The binder covered a surface of a bacterial two-component system response regulator where a helix, bearing both hydrophobic and acidic side chains, lay beside a loop and the start of another helix. All structures here were computed, and every statement about binding rests on calculation, not experiment.

Target sequence: MKKILVADDEANIRLLLEEVLGEEGYQVTTVATGREALRRILKEQFDLLIFDIKMPEMNGLEVVEKIRELKKTTPVIICSAYKHLQDDYVVGTSDIAAYITKPVNLAELREKVKTVLDGGNPA

Starting sequence of the 72-residue minibinder: GEEEEEERQARAQEVMGQGIGEMRRFLRERPSAGEARRKYEELVRSARPVLSPEDLRDFARLLARMEDRYLQ

Folding the sequences together gives this model.
């Protein structure tokens, strides 16, 4: 069973994603801040991380940077309202598996999550 | 237009999340099967004027699965 961490500061988004991804058979944990996301990542193993960029205290890209420094290679999907994210040089040089622009298209979410998790199968 | 479609999707995302939260809170109070079905119907009915047909079908399906898990 694949485990997913979702970090987003909007409660309605966390509830929606938790239910949608749970329907797909994933075990979903949600957190409201980047700092809490980092804390959970250090305590548990996840197969996929889904981060909003704009969160209080620590943004999603900062979380990615910190976990990569700690040698965690868990794939990350960025889910953000910023429409030009994948064209941004800073974001383009980050180790990100996929991008989803808010408002979240649920079909796109399902497809990208499945693709990333399937592509991450051990050899 | 494109701006109107994005606003509709943002509203849909908010409405669906609120409804899922409301259903979750309702089911935590351990309603009867009939009460759970009525709450499901109420949430879908309330969302109909706000959600597109596609979003409404997704919403209804998610709520129905929550109900099914509860009745297990």
């Amino acid at each position: 069973m694949k485990k997913i961490l979702v970090a987003d500061d909007e409660a309605n988004i966390r509830l929606l994603l938790e239910e949608v991804l749970g329907e797909e058979g994933y075990q979903v944990t949600t957190v409201a801040t980047g700092r809490e996301a980092l804390r959970r990542i250090l305590k548990e193993q996840f197969d996929l991380l889904i981060f909003d960029i704009k969160m209080p205290e620590m943004n999603g890209l900062e979380v990615v940077e910190k976990i990569r420094e700690l040698k965690k290679t868990t794939p990350v999907i960025i889910c953000s309202a910023y429409k030009h994210l994948q064209d941004d040089y800073v974001v383009g040089t980050s180790d990100i598996a996929a991008y989803i622009t808010k408002p979240v298209n649920l079909a796109e979410l399902r497809e990208k999550v499945k693709t990333v998790l399937d592509g991450g199968n051990p050899a | 237009g494109e701006e109107e479609e994005e606003e509709r999707q943002a509203r849909a995302q908010e409405v669906m999340g609120q409804g899922i939260g409301e259903m979750r809170r309702f089911l935590r109070e351990r309603p009867s099967a009939g009460e759970a079905r009525r709450k499901y119907e109420e949430l879908v009915r309330s969302a109909r004027p706000v959600l597109s047909p596609e979003d409404l079908r997704d919403f209804a399906r998610l709520l129905a699965r929550m109900e099914d898990r509860y009745l297990q």

On the binder's first helix, Q9, A10, Q13, M16 and I20 lay across a patch that included target I13, L16, P103 and L106, flanked by salt bridges from E6 and R24. Its third helix faced target E19, V20 and E23. Each round altered the running best, beginning with this design.

## Round 1: position 2

With E to P at position 2, predicted binding was improved. Neither residue held a steady contact with the target, so the contacts did not explain the gain. Proline is often well tolerated at the start of a helix and may have suited this end of the binder. P2 was carried forward.

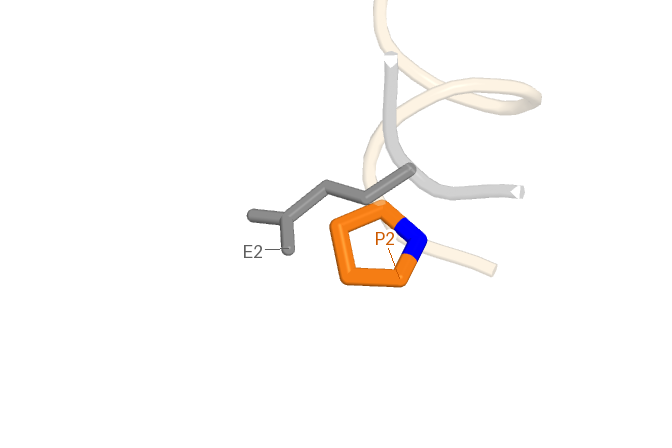
E to P at binder position 2, with the old side chain gray and the new one orange; target residues, blue in close-ups, are too distant to appear here. Each close-up shows one of several predicted models, with close polar atoms joined by dashes; the discussion ignores those that don't recur across predictions.

## Round 2: position 20

Changing I to H at position 20 was predicted to weaken binding greatly. Binder I20 had rested against target L15, L16 and E19, whereas the variant could not be placed reliably on the target. A polar ring was probably a poor partner for the two leucines. I20 was retained.

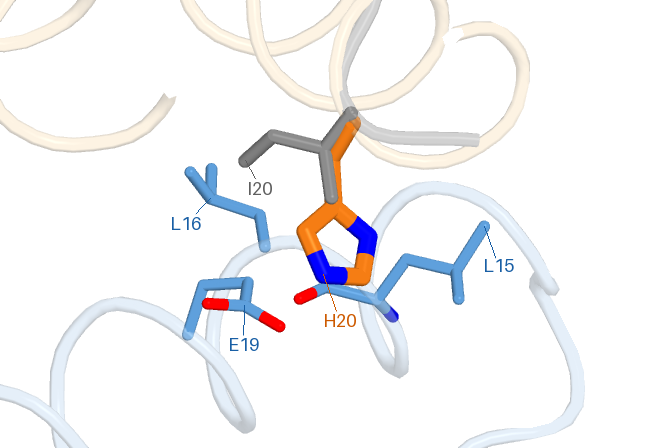
I to H at binder position 20, with the variant laid onto the earlier design's pose beside target L15, L16 and E19.

## Round 3: position 18

Q to R at position 18 left predicted binding essentially unchanged. Both residues only grazed target N12, and the added positive charge apparently found no partner. The running best kept Q18.

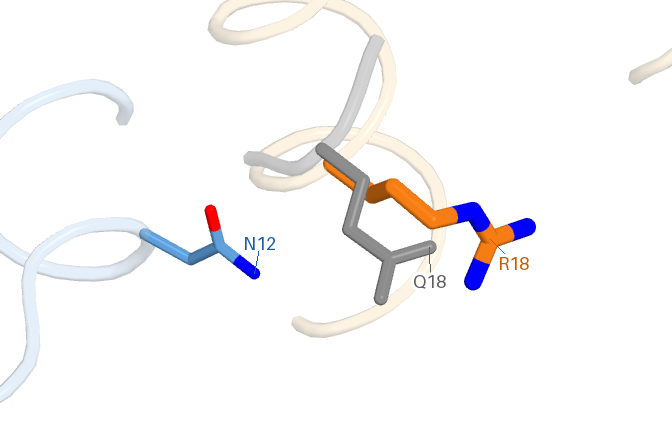
Q to R at binder position 18, shown with target N12.

## Round 4: position 24

For R to V at position 24, the predicted effect was strongly negative. Binder R24 had lain against target L15 while forming salt bridges with target E18 and E19. Valine preserved the leucine contact but could not pair with either acid, suggesting that the charged end of arginine supplied much of its value. The change was discarded.

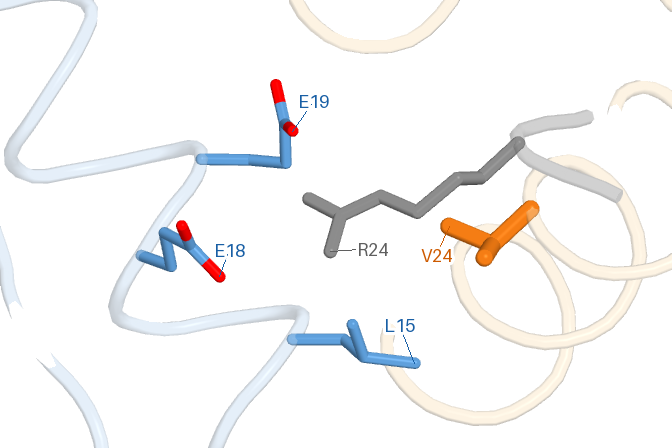
R to V at binder position 24, shown with target L15, E18 and E19.

## Round 5: position 14

The variant with E to Q at position 14 came out ahead in the prediction. Binder E14 had scarcely reached target N12, whereas Q14 formed a hydrogen bond to it. An amide can donate as well as accept hydrogen bonds, and it also removed a negative charge near target E10. These features may have outweighed the loss of binder contacts from Q13 to target I13, M16 to target L106 and D58 to target R110. Q14 joined P2 in the running best.

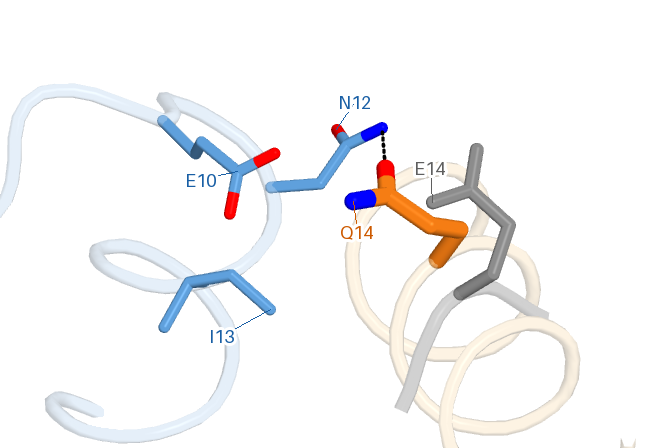
E to Q at binder position 14, shown with target E10, N12 and I13.

## Round 6: position 7

After E to A at position 7, predicted binding was about the same. Neither side chain engaged the target consistently, which fitted a position outside the interface. The change was not carried forward.

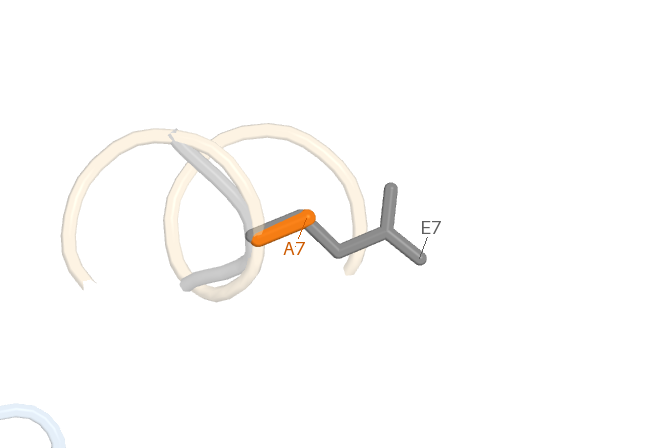
E to A at binder position 7, with no target residue near enough to be drawn.

## Round 7: position 65

R to K at position 65 reduced predicted binding. From the third helix, binder R65 had formed a salt bridge with target E19, donated a hydrogen bond to the backbone of target G22, and lain against G22 and E23. Lysine merely brushed E23. Since the charge was conserved, arginine's reach and broad hydrogen-bonding group probably mattered. R65 stayed.

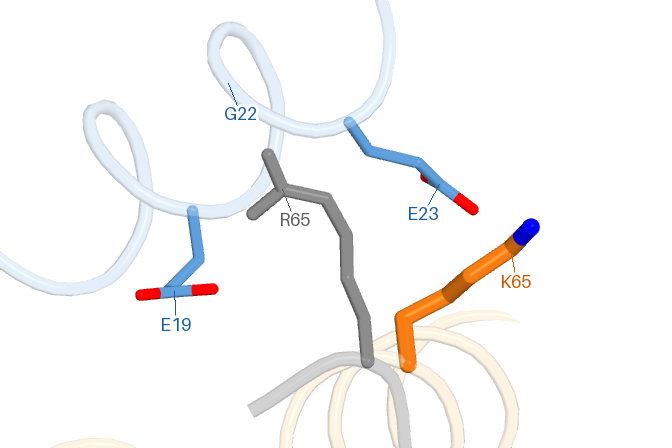
R to K at binder position 65, shown with target E19, G22 and E23.

## Round 8: positions 6 and 66

Combining E to W at position 6 with M to Y at position 66 gave a design far inferior by the score. W6 gave up the salt bridge to target K83, although it still met target P103 and gained packing and a backbone hydrogen bond at target K102. Y66 lost methionine's contact with target E19. Binder I20 also parted from target L15, and R65 from target G22. The cost could not be assigned to either change alone, and neither was kept.

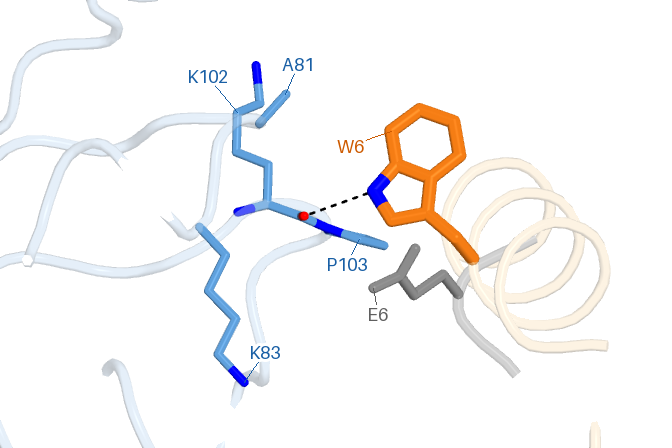
E to W at binder position 6, shown with target A81, K83, K102 and P103.

## Round 9: position 13

Predicted binding was sharply reduced by Q to F at position 13. Binder Q13 had nestled among target L16, P103 and V104, with a hydrogen bond to the V104 backbone. Phenylalanine reached target I13, L16, L17, V104 and L106 but could not make that bond. Binder Q14 also lost its bond to target N12, and I20 its contact with target L16, although D58 regained its salt bridge to target R110. The wider hydrophobic contact apparently did not repay a missing hydrogen bond and disturbed neighbours. The change was dropped.

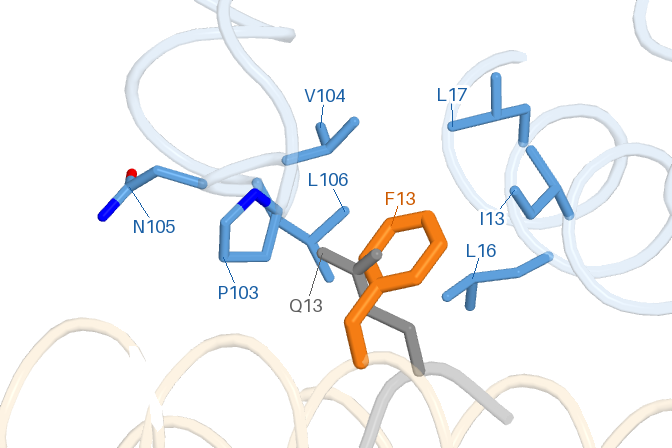
Q to F at binder position 13, shown with target I13, L16, L17 and P103 to L106.

## Round 10: positions 18 and 58

Together, Q to T at position 18 and D to E at position 58 came out far behind in the prediction. T18 formed a hydrogen bond to target N12 in place of the backbone-mediated one at Q18, while binder Q14 lost its own bond to N12. The longer E58 reached target L106 and paired with R110, both of which D58 had only skimmed, and binder Q13 regained target I13. These added contacts did not make a better design, and this round alone could not separate the changes. Both were discarded.

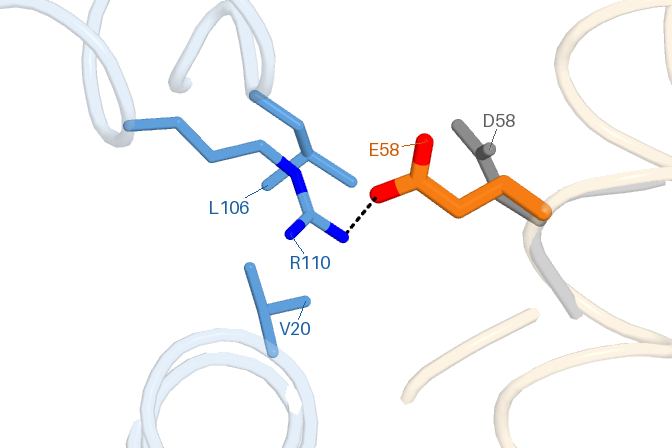
D to E at binder position 58, shown with target V20, L106 and R110.

## Round 11: position 20

I to W at position 20 had a large negative predicted effect. Isoleucine had fitted against target L15, L16 and E19, but no dependable arrangement of the complex emerged with tryptophan. Hydrophobicity alone therefore seemed insufficient, perhaps because this ring, like histidine's, had an unsuitable shape. The running best stood.

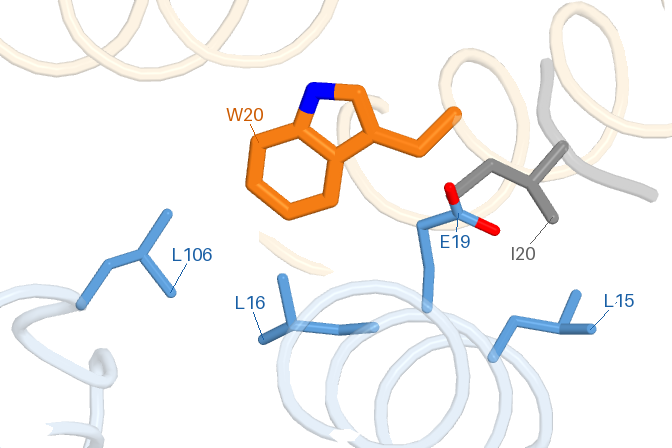
I to W at binder position 20, shown with target L15, L16, E19 and L106.

## Round 12: positions 20 and 65

I to S at position 20, made with R to G at position 65, was predicted to weaken binding severely. The binder's placement became uncertain, so no new contacts could be read. Serine lacked the nonpolar bulk that had met target L15 and L16, while glycine removed the side chain that had engaged target E19, G22 and E23 and may have loosened the helix. Either change could have contributed, and neither was adopted.

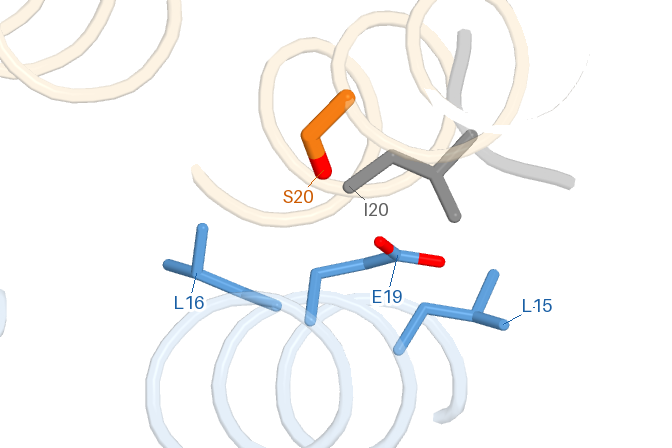
I to S at binder position 20, shown with target L15, L16 and E19.

## Round 13: position 18

On its own, Q to T at position 18 was inferior by the score. Again T18 bonded to target N12 while binder Q14 lost that partner, suggesting competition for it. Binder Q13 exchanged packing against target V104 for I13, and new contacts from Q9 to target N105 and M16 to target L106 did not compensate. The setback was smaller than in round 10, implying that E58 had added to the cost there. Q18 remained.

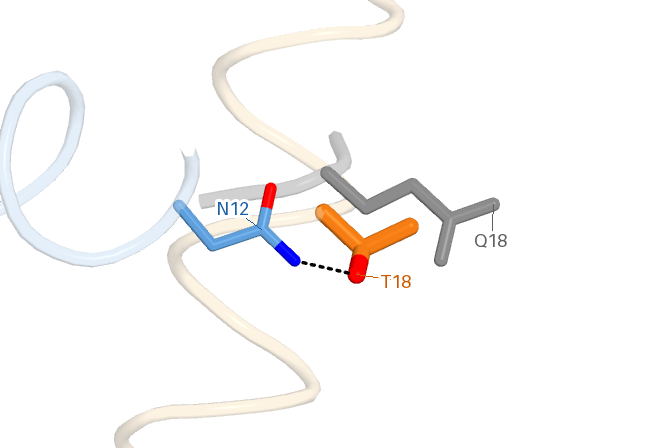
Q to T at binder position 18, shown with target N12.

## Round 14: position 62

With L to A at position 62, predicted binding was greatly reduced. Binder L62 had covered target E19, V20 and E23, whereas alanine hardly reached E19. Leucine probably matched the valine and the nonpolar stems of the glutamates, a surface too broad for a methyl group. Binder D58 gained contacts with target L106 and R110 without making up the difference, and L62 was retained.

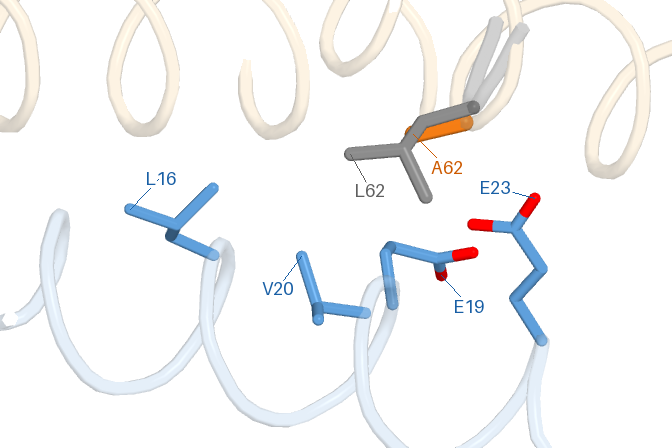
L to A at binder position 62, shown with target L16, E19, V20 and E23.

## Round 15: positions 13 and 66

Q to N at position 13, paired with M to I at position 66, was predicted to strengthen binding. The shorter amide kept the hydrogen bond to the target V104 backbone and the packing against target L16 and V104, while trading P103 for I13. I66 met target E19 as methionine had. Binder M16 regained target L106, and R65 ceased to lie against target G22. A closer fit was plausible, but neither change could be credited separately. Both entered the running best.

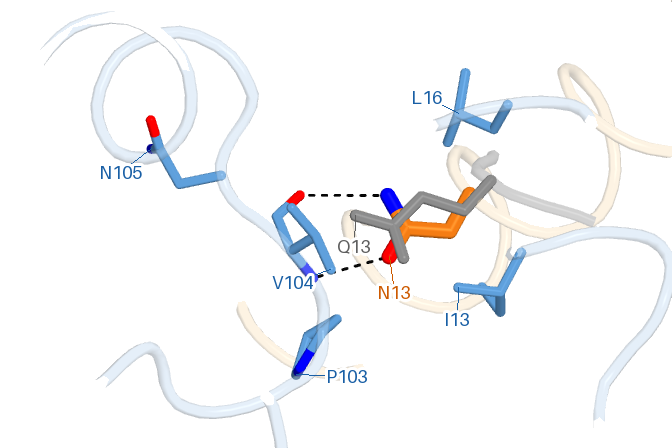
Q to N at binder position 13, shown with target I13, L16, P103, V104 and N105.

## Round 16: position 20

The design with I to A at position 20 fell far behind in the prediction. Alanine lost the contacts with target L15 and L16 and only just reached E19. Binder N13 also stopped packing against target I13 and V104, suggesting that I20 helped to seat a longer stretch of the first helix. The change was rejected.

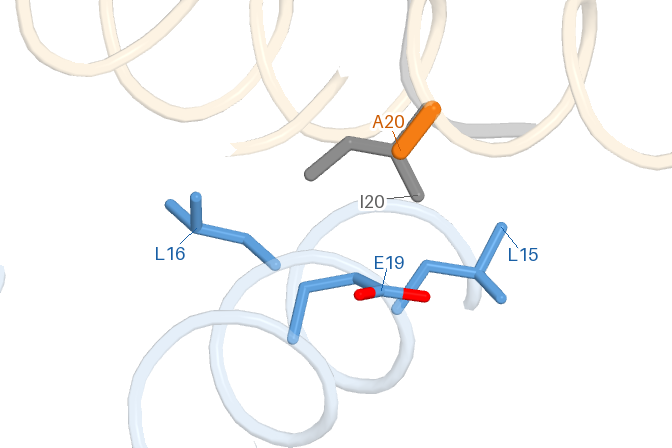
I to A at binder position 20, shown with target L15, L16 and E19.

## The resulting design

The overall best came from round 15 and carried P2, N13, Q14 and I66. Its predicted binding was greatly improved over the start, and its interface was modelled with confidence.

Final sequence: GPEEEEERQARANQVMGQGIGEMRRFLRERPSAGEARRKYEELVRSARPVLSPEDLRDFARLLARIEDRYLQ

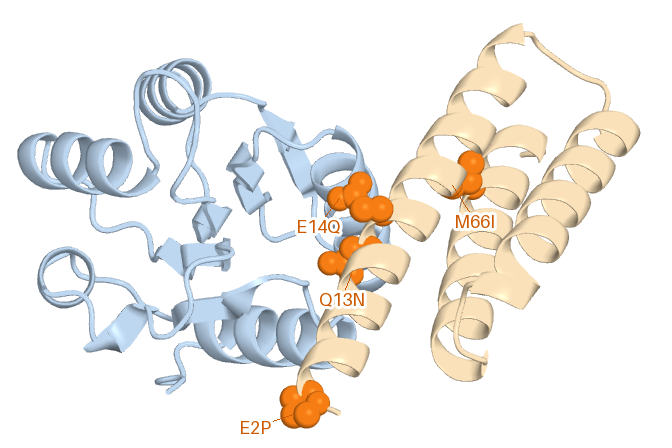
The whole final complex, with the target pale blue, the binder pale orange and the side chains that differ from the start as orange spheres.

The predictions favored a binder with medium-sized, branched hydrophobic side chains at two positions: I20 against target L15 and L16, and L62 against target V20 and its neighbouring glutamates. Beside these, they favored arginines facing the target's acidic stretch of E18, E19 and E23. R24 and R65 each outperformed a replacement, while R61 and R69 formed salt bridges but were never varied.

The first helix was best served by neutral amides, with one at position 13 bonding to the target V104 backbone, Q14 bonding to target E10 and N12, and Q18 leaving that arrangement intact. Binder E6 paired with target K83 at the edge, although its contribution was not isolated.

The predictions argued against rings at positions 13 and 20, small side chains at 20 and 62, threonine at 18, and removing the charge at 24 or shortening the side chain at 65. Extra contacts repeatedly failed to offset the loss of established ones, so the favored binder kept its hydrophobic fit and its hydrogen bonds together.